The target is a bacterial protein annotated as a putative restriction endonuclease domain-containing protein.

Target sequence: MQLQLSQIDVQPGQRLVLKNISWDDFEQILVELGDRRASRIAYYQGILEIKVPLAGHESGKENIGNLVKVILEELDIEFASLGSTTFKRQVMNAGVEPDACFYIQNEAAIRGKERIDLNFDPPPDLAIEIDLTSDSEIKKNSYAALGVPELWIYDGRSLKIYLLQDRQYVTTEQSQIFPNLPILTAIPQYVTQSRVEGRNVAIKAFRRWVIEFTRTLPNN

Starting binder sequence: SIFKKFFKIYRRIRKEGGKTYRQIAAEASEELFEKENLSPEEWLIILLFAMWTYGPGPENDRIANQ

This is the structural model for those sequences.
């Protein structure tokens, strides 16, 4: 049977899982695809996952990332946002490309670096994934192996927050990075407002809400 | 590995210029299949890999950088 690439379409949101993929092949694939690929890649213990993003995925990740930046700005917390940087460690046999990520407590440790090497650099404090299905463990296992303390997964309607505990993620209702803000309810609300009423309307409303909410918090 | 053989061909075609990323991947796959005695499993792996990474879409349908 002779199949040609022109005969086959992959619908958005579909994933391919390849087993028994060596670390060397994973690294070769990353080098050749570079930063300009249409698909997202994750790797864990010889398992390679390739996913075609859903329509609107790029606007969704920018909306949530911008909301996080507003919080950090208003709380006067220094940070670095690295977007879709590939994080990997060979000794952990793990690699992943987050939709968004933030260095917050670890910002100073990576400040000014052109490349992140997890053999010498800390992982991001927060990673954000858009449209990850509940059935995919490859990305969670990779993030856990890389030591990312807090992972957010937004499925287009609701947000789940995961905290790394004893090398495994557990769900939580309270972010450790933003413990005094109702992240689970606020983030989806303002993402929806951005889509319905416009990006600037939502960001301005969110910033006012963050300012007011933090002014009502105890000083201690 | 089969990925290294694929990308060796891919890089050569890309250097010729004037082709989209998807066209380069299609041509590299075809040349690989013609020149190598691939097992059915190896053939299927490269085909599926190319479909998921170089399928139709704005990122893959633009002219590749050399």
């Amino acid at each position: 049977m002779q199949l040609q690439l022109s005969q086959i379409d992959v619908q958005p949101g579909q994933r391919l899982v390849l087993k028994n993929i060596s670390w060397d092949d994973f690294e070769q694939i990353l080098v050749e695809l570079g930063d300009r690929r249409a698909s997202r890649i994750a790797y864990y213990q010889g398992i390679l996952e390739i996913k075609v993003p859903l329509a609107g995925h790029e606007s969704g990740k920018e909306n949530i990332g911008n909301l996080v930046k507003v919080i950090l700005e208003e709380l006067d917390i220094e940070f670095a946002s690295l977007g879709s940087t590939t994080f990997k460690r060979q000794v952990m046999n793990a690699g992943v490309e987050p939709d968004a990520c933030f260095y917050i407590q670890n910002e100073a440790a990576i400040r000014g670096k052109e490349r992140i090497d997890l053999n010498f650099d800390p992982p991001p404090d927060l990673a954000i994934e858009i449209d990850l299905t509940s059935d995919s463990e490859i990305k969670k296992n990779s993030y856990a192996a890389l030591g990312v303390p807090e992972l957010w997964i937004y499925d287009g309607r609701s947000l789940k927050i995961y905290l790394l505990q004893d090398r495994q993620y557990v769900t939580t209702e309270q972010s450790q990075i933003f413990p005094n803000l109702p992240i689970l309810t606020a983030i989806p609300q303002y993402v929806t407002q951005s889509r319905v009423e416009g990006r600037n309307v939502a960001i301005k409303a969110f910033r006012r809400w963050v300012i007011e909410f933090t002014r009502t918090l105890p000083n201690n | 590995s089969i990925f290294k053989k694929f990308f060796k061909i891919y890089r050569r075609i890309r250097k010729e210029g004037g082709k989209t990323y998807r066209q380069i991947a299609a041509e590299a796959s075809e040349e690989l299949f013609e020149k190598e005695n691939l097992s059915p499993e190896e053939w299927l792996i490269i085909l599926l890999f190319a479909m998921w990474t170089y399928g139709p879409g704005p990122e893959n349908d633009r002219i590749a950088n050399q």

All structures and binding outcomes described here are computed, not measured.

## Step 1: position 52

The binder carrying W to F at position 52 is predicted to outperform its parent, the starting design, in binding the target. On the binder's third helix, W52 lies against target V10, Q14, R15, L16 and I50 and hydrogen-bonds to the backbone of Q14. F52 gives up that bond but keeps all five neighbours, along with a hydrogen bond from its own backbone to target S39. Elsewhere, binder K4 gains a salt bridge with target D25.

This largely nonpolar site appears to suit the smaller ring and to have little need of the indole's hydrogen bond. The F52 variant becomes the parent.

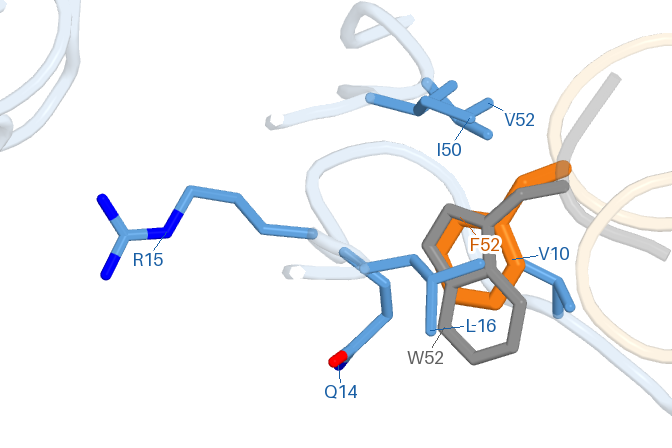
W to F at position 52, with the old side chain in gray, the new one in orange, and target V10, Q14, R15, L16, I50 and V52 in blue. Throughout, dashed lines are the polar contacts of just the one model drawn; the text follows the consensus of the predictions, so the two can differ.

## Step 2: position 48

The replacement L to I at position 48 compromises predicted affinity. In the parent, L48 on the third helix reaches target I8 and L16. Isoleucine reaches only L16, and the backbone of binder F52 loses its hydrogen bond to target S39. The two side chains are the same size, so the likely cause is shape: isoleucine branches closer to the backbone. L48 stays.

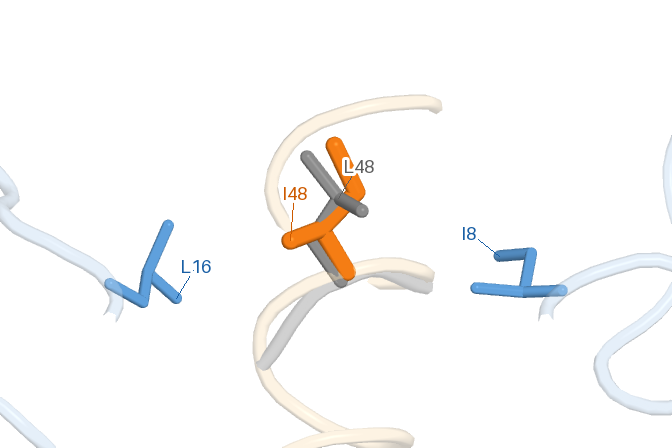
L to I at position 48, beside target I8 and L16.

## Step 3: position 25

Versus the parent, the variant with A to L at position 25 is predicted to be the weaker binder. Both side chains, on the second helix, only graze target L5. Around them, binder R14, F49 and T53 gain contacts with target E32, L33 and S39 respectively, while binder K4 and F52 lose their bonds to target D25 and S39. The extra bulk may shift how the helices sit, though the local contact does not explain the result. The binder keeps A25.

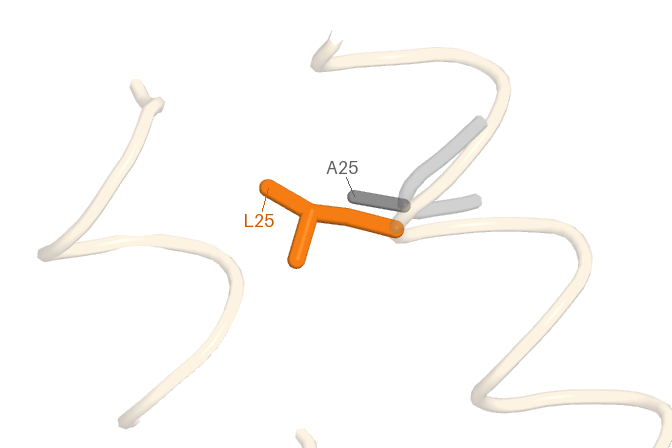
A to L at position 25, with no target residue near enough to be drawn.

## Step 4: position 49

With V in this position, the replacement F to V at position 49, predicted affinity falls far below the parent's. F49 projects from the third helix onto target I29 and I50. The valine variant cannot be placed reliably on the target, so there are no new contacts to compare. A short, branched side chain probably cannot span these two hydrophobic residues, one on a helix and the other on a strand. F49 is retained.

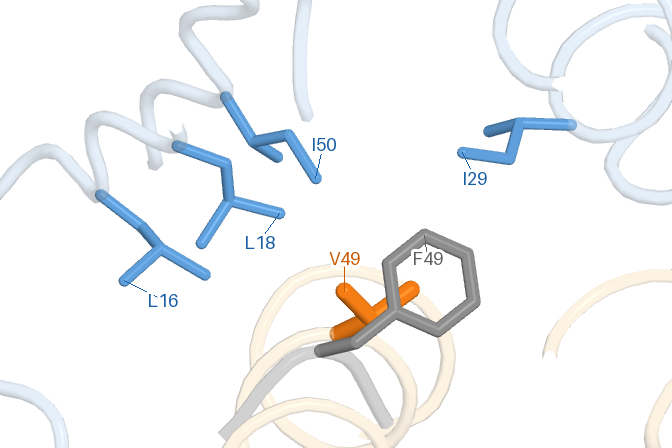
F to V at position 49, among target L16, L18, I29 and I50.

## Step 5: position 40

For P to E at position 40, computed affinity is up on the parent. The position lies at the start of the third helix, and neither residue makes lasting contact with the target, so the contacts do not explain the gain. Glutamate is often favorable in the first turn of a helix, which makes an effect on the binder's own fold possible. E40 is carried forward with F52.

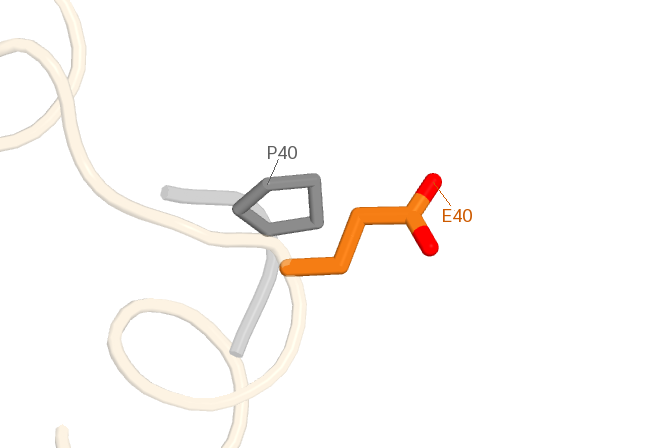
P to E at position 40, with no target residue within drawing distance.

## Step 6: position 47

Carrying L to Y at position 47, the binder is expected to underperform the parent. L47, on the third helix, nestles among target L3, L5 and I8. Tyrosine keeps these, adds Q4, and hydrogen-bonds to the backbone of Q4 and L5. The backbone of binder E59 also gains a bond to target R36.

However, binder M51 loses target V10 and binder P56 loses target V52. Accommodating the larger, more polar ring may loosen the fit farther along the helix. The parent keeps L47.

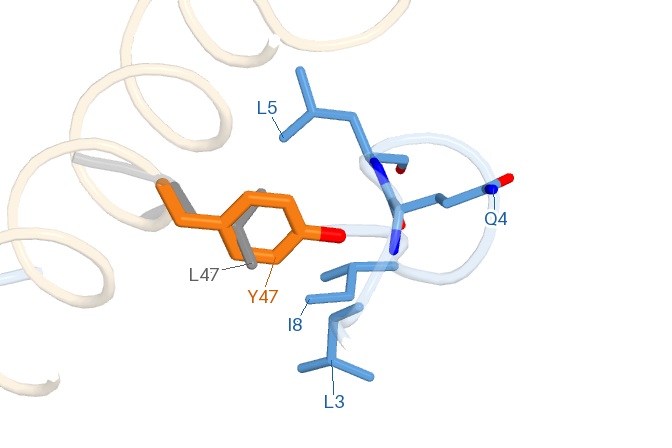
L to Y at position 47, with target L3, Q4, L5 and I8.

## Step 7: position 52

The replacement F to V at position 52 reduces modelled affinity. Valine still meets target V10, L16 and I50 and adds target V52, but it loses Q14, R15 and the backbone hydrogen bond to S39. Binder Y21 and P56 also come away from target R36 and V52. Read with step 1, this suggests that a single aromatic ring fills the site better than either a larger ring system or a small aliphatic group. F52 remains.

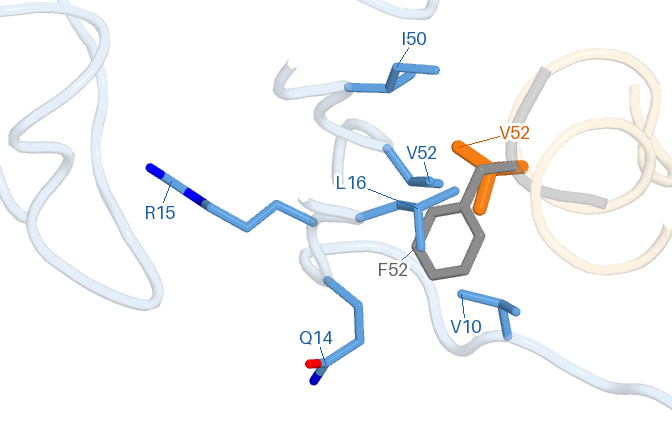
F to V at position 52, surrounded by target V10, Q14, R15, L16, I50 and V52.

## Step 8: position 49

Against the parent, the variant with F to L at position 49 is predicted to be a far weaker binder. Where F49 rests on target I29 and I50, leucine yields no trustworthy model of the complex. Leucine is larger than valine and well suited to a helix, so hydrophobicity and helix preference seem insufficient here. The reach and flat face of the ring probably matter, and F49 stays.

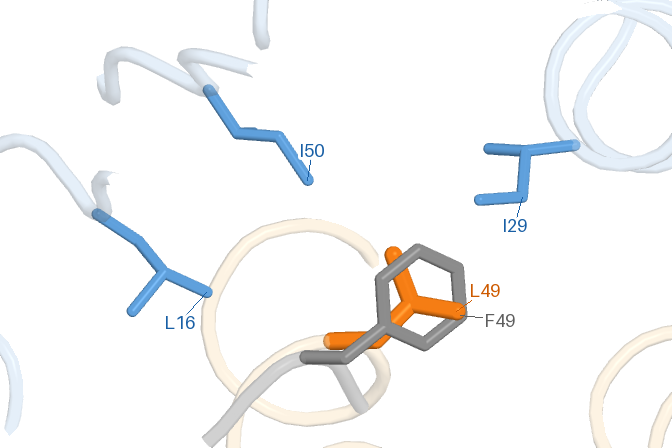
F to L at position 49, next to target L16, I29 and I50.

## Step 9: position 21

With Y to D at position 21, predicted affinity stays about level with the parent's. Y21, on the second helix, leans on target R36, whereas aspartate finds no steady partner despite its complementary charge. Binder W43 picks up target M1, while binder K4 loses its salt bridge to target D25 and binder F33 leaves target Q2. The contact with R36 appears dispensable, but the replacement brings no advantage and Y21 is kept.

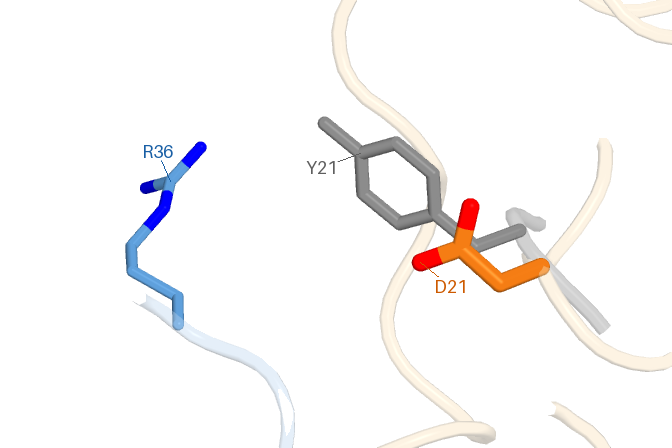
Y to D at position 21, near target R36.

## Step 10: position 26

For A to L at position 26, computed affinity is essentially flat. Both residues touch target L5 from the second helix, and no other contact changes. There seems to be room for a larger side chain but little for it to gain. The parent retains A26.

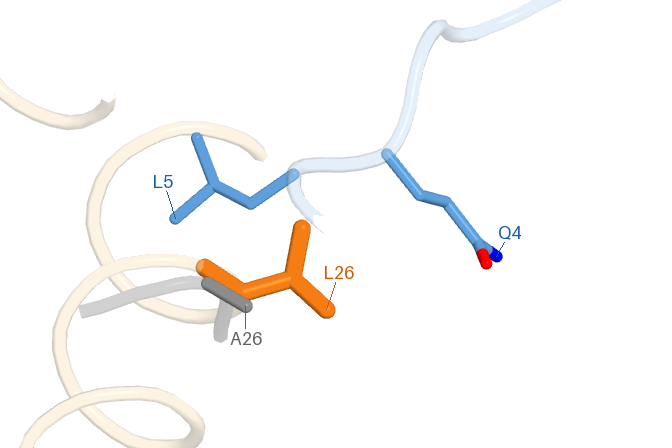
A to L at position 26, beside target Q4 and L5.

## Step 11: position 51

The binder with M to A at position 51 is predicted to bind the target better than the parent does. M51, on the third helix, spreads across target L5, I8 and V10, while alanine touches only I8. Binder K4 also loses its salt bridge with target D25, and binder I45 loses contact with target L18.

These losses do not account for the gain. One possibility is that methionine crowds the site, and that small, helix-favoring alanine lets the helix settle more comfortably. A51 joins E40 and F52 in the parent.

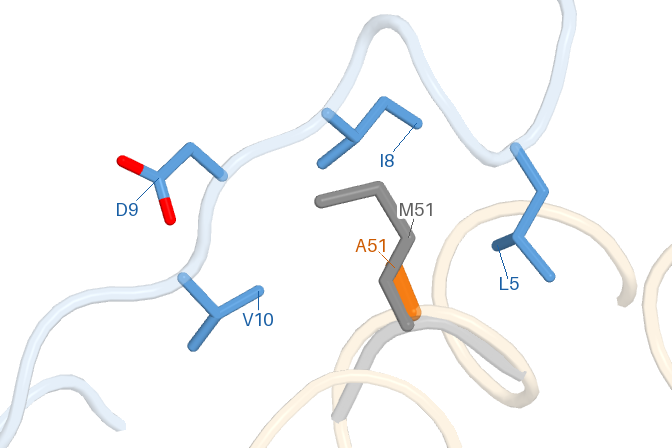
M to A at position 51, with target L5, I8, D9 and V10.

## Step 12: position 49

The replacement F to M at position 49 weakens predicted binding. In place of the ring's packing against target I29 and I50, methionine only brushes L16, I29 and I50, and binder P56 loses target V52. A long, flexible chain appears to reach the site without filling it. As with valine and leucine, the result points to a need for the ring, so F49 remains.

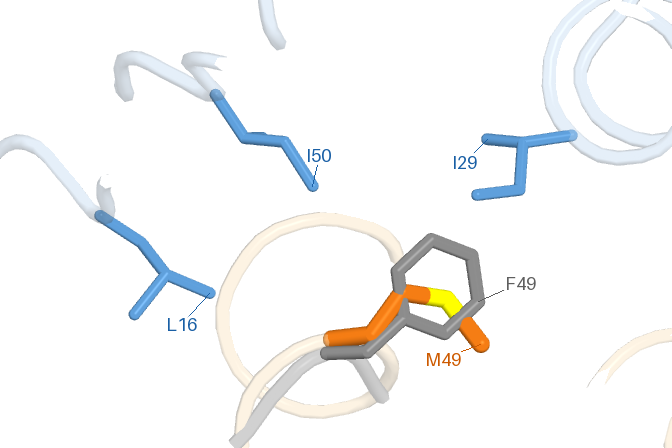
F to M at position 49, facing target L16, I29 and I50.

## Step 13: position 11

Compared with the parent, the variant with R to F at position 11 is expected to bind more weakly. R11, on the first helix, lies along target E32 and forms a salt bridge with it. Phenylalanine still touches E32 but cannot pair with its charge, and binder A26 and P56 lose target L5 and V52. This acidic spot probably favors a positive partner, and R11 is kept.

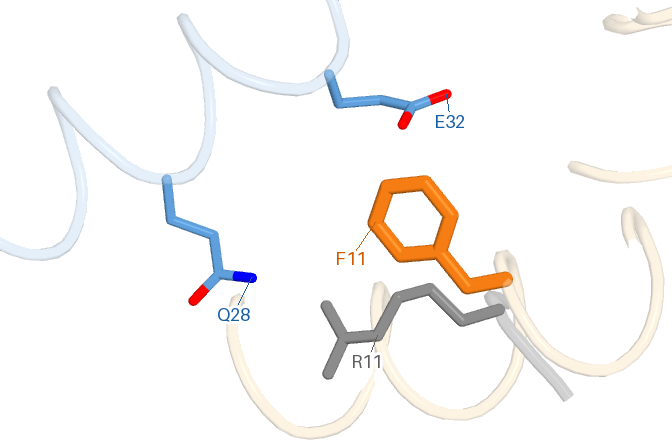
R to F at position 11, near target Q28 and E32.

## Step 14: position 26

With A to E at position 26, modelled affinity holds roughly at the parent's level. Glutamate contacts target L5 just as alanine does. Since small, hydrophobic and charged residues all fare alike, this position is probably at a partly exposed edge of the interface. A26 stays.

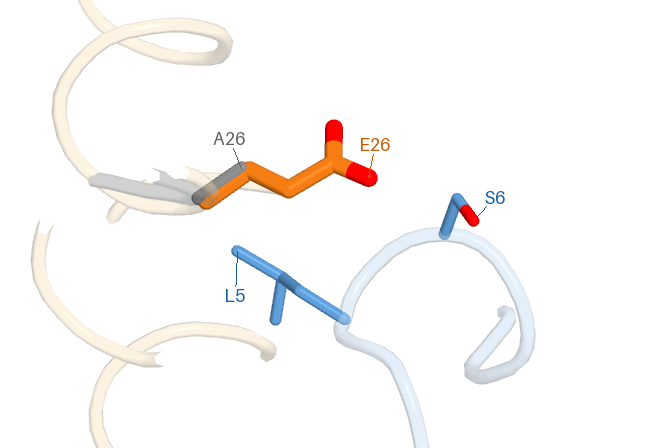
A to E at position 26, beside target L5 and S6.

## Step 15: position 51

For A to T at position 51, computed affinity is down on the parent. Threonine keeps alanine's contact with target I8 and adds V10, but binder A26 and P56 separate from target L5 and V52. Both threonine and methionine reach V10 and both rank below alanine, which fits a site with little spare room. Threonine's polar group and lower helix preference may add to the cost. A51 is retained.

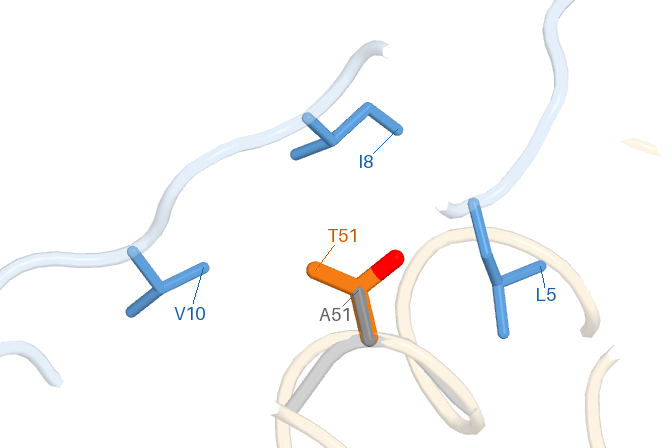
A to T at position 51, with target L5, I8 and V10.

## The resulting design

The best design of the series comes from step 11 and combines P to E at position 40, M to A at position 51 and W to F at position 52. It is predicted to bind far better than the starting design, and its interface is modelled with confidence.

Final binder sequence: SIFKKFFKIYRRIRKEGGKTYRQIAAEASEELFEKENLSEEEWLIILLFAAFTYGPGPENDRIANQ

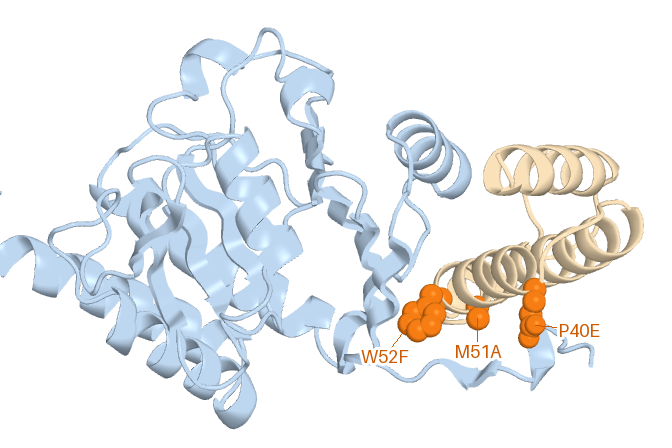
The whole final complex, with the target in pale blue, the binder in pale orange and the side chains that differ from the start as orange spheres.

## What the predictions favor

The predictions favor a hydrophobic face on the binder's third helix, closely matched in shape to the target. F49, against target I29 and I50, is the most sensitive position tested, and valine, leucine and methionine all fall short. Position 52 favors phenylalanine over tryptophan or valine. Positions 47 and 48 favor leucine over tyrosine and isoleucine respectively, and position 51 favors alanine over larger side chains.

Beyond that helix, the predictions favor a positive residue at binder position 11, opposite target E32, and disfavor added bulk at binder position 25. Glutamate is preferred to proline at position 40, although it has no steady target contact. Binder positions 21 and 26 tolerate the replacements tried. Avoid adding contacts for their own sake: at positions 47 and 51, the side chains that touch more of the target give weaker predicted binding.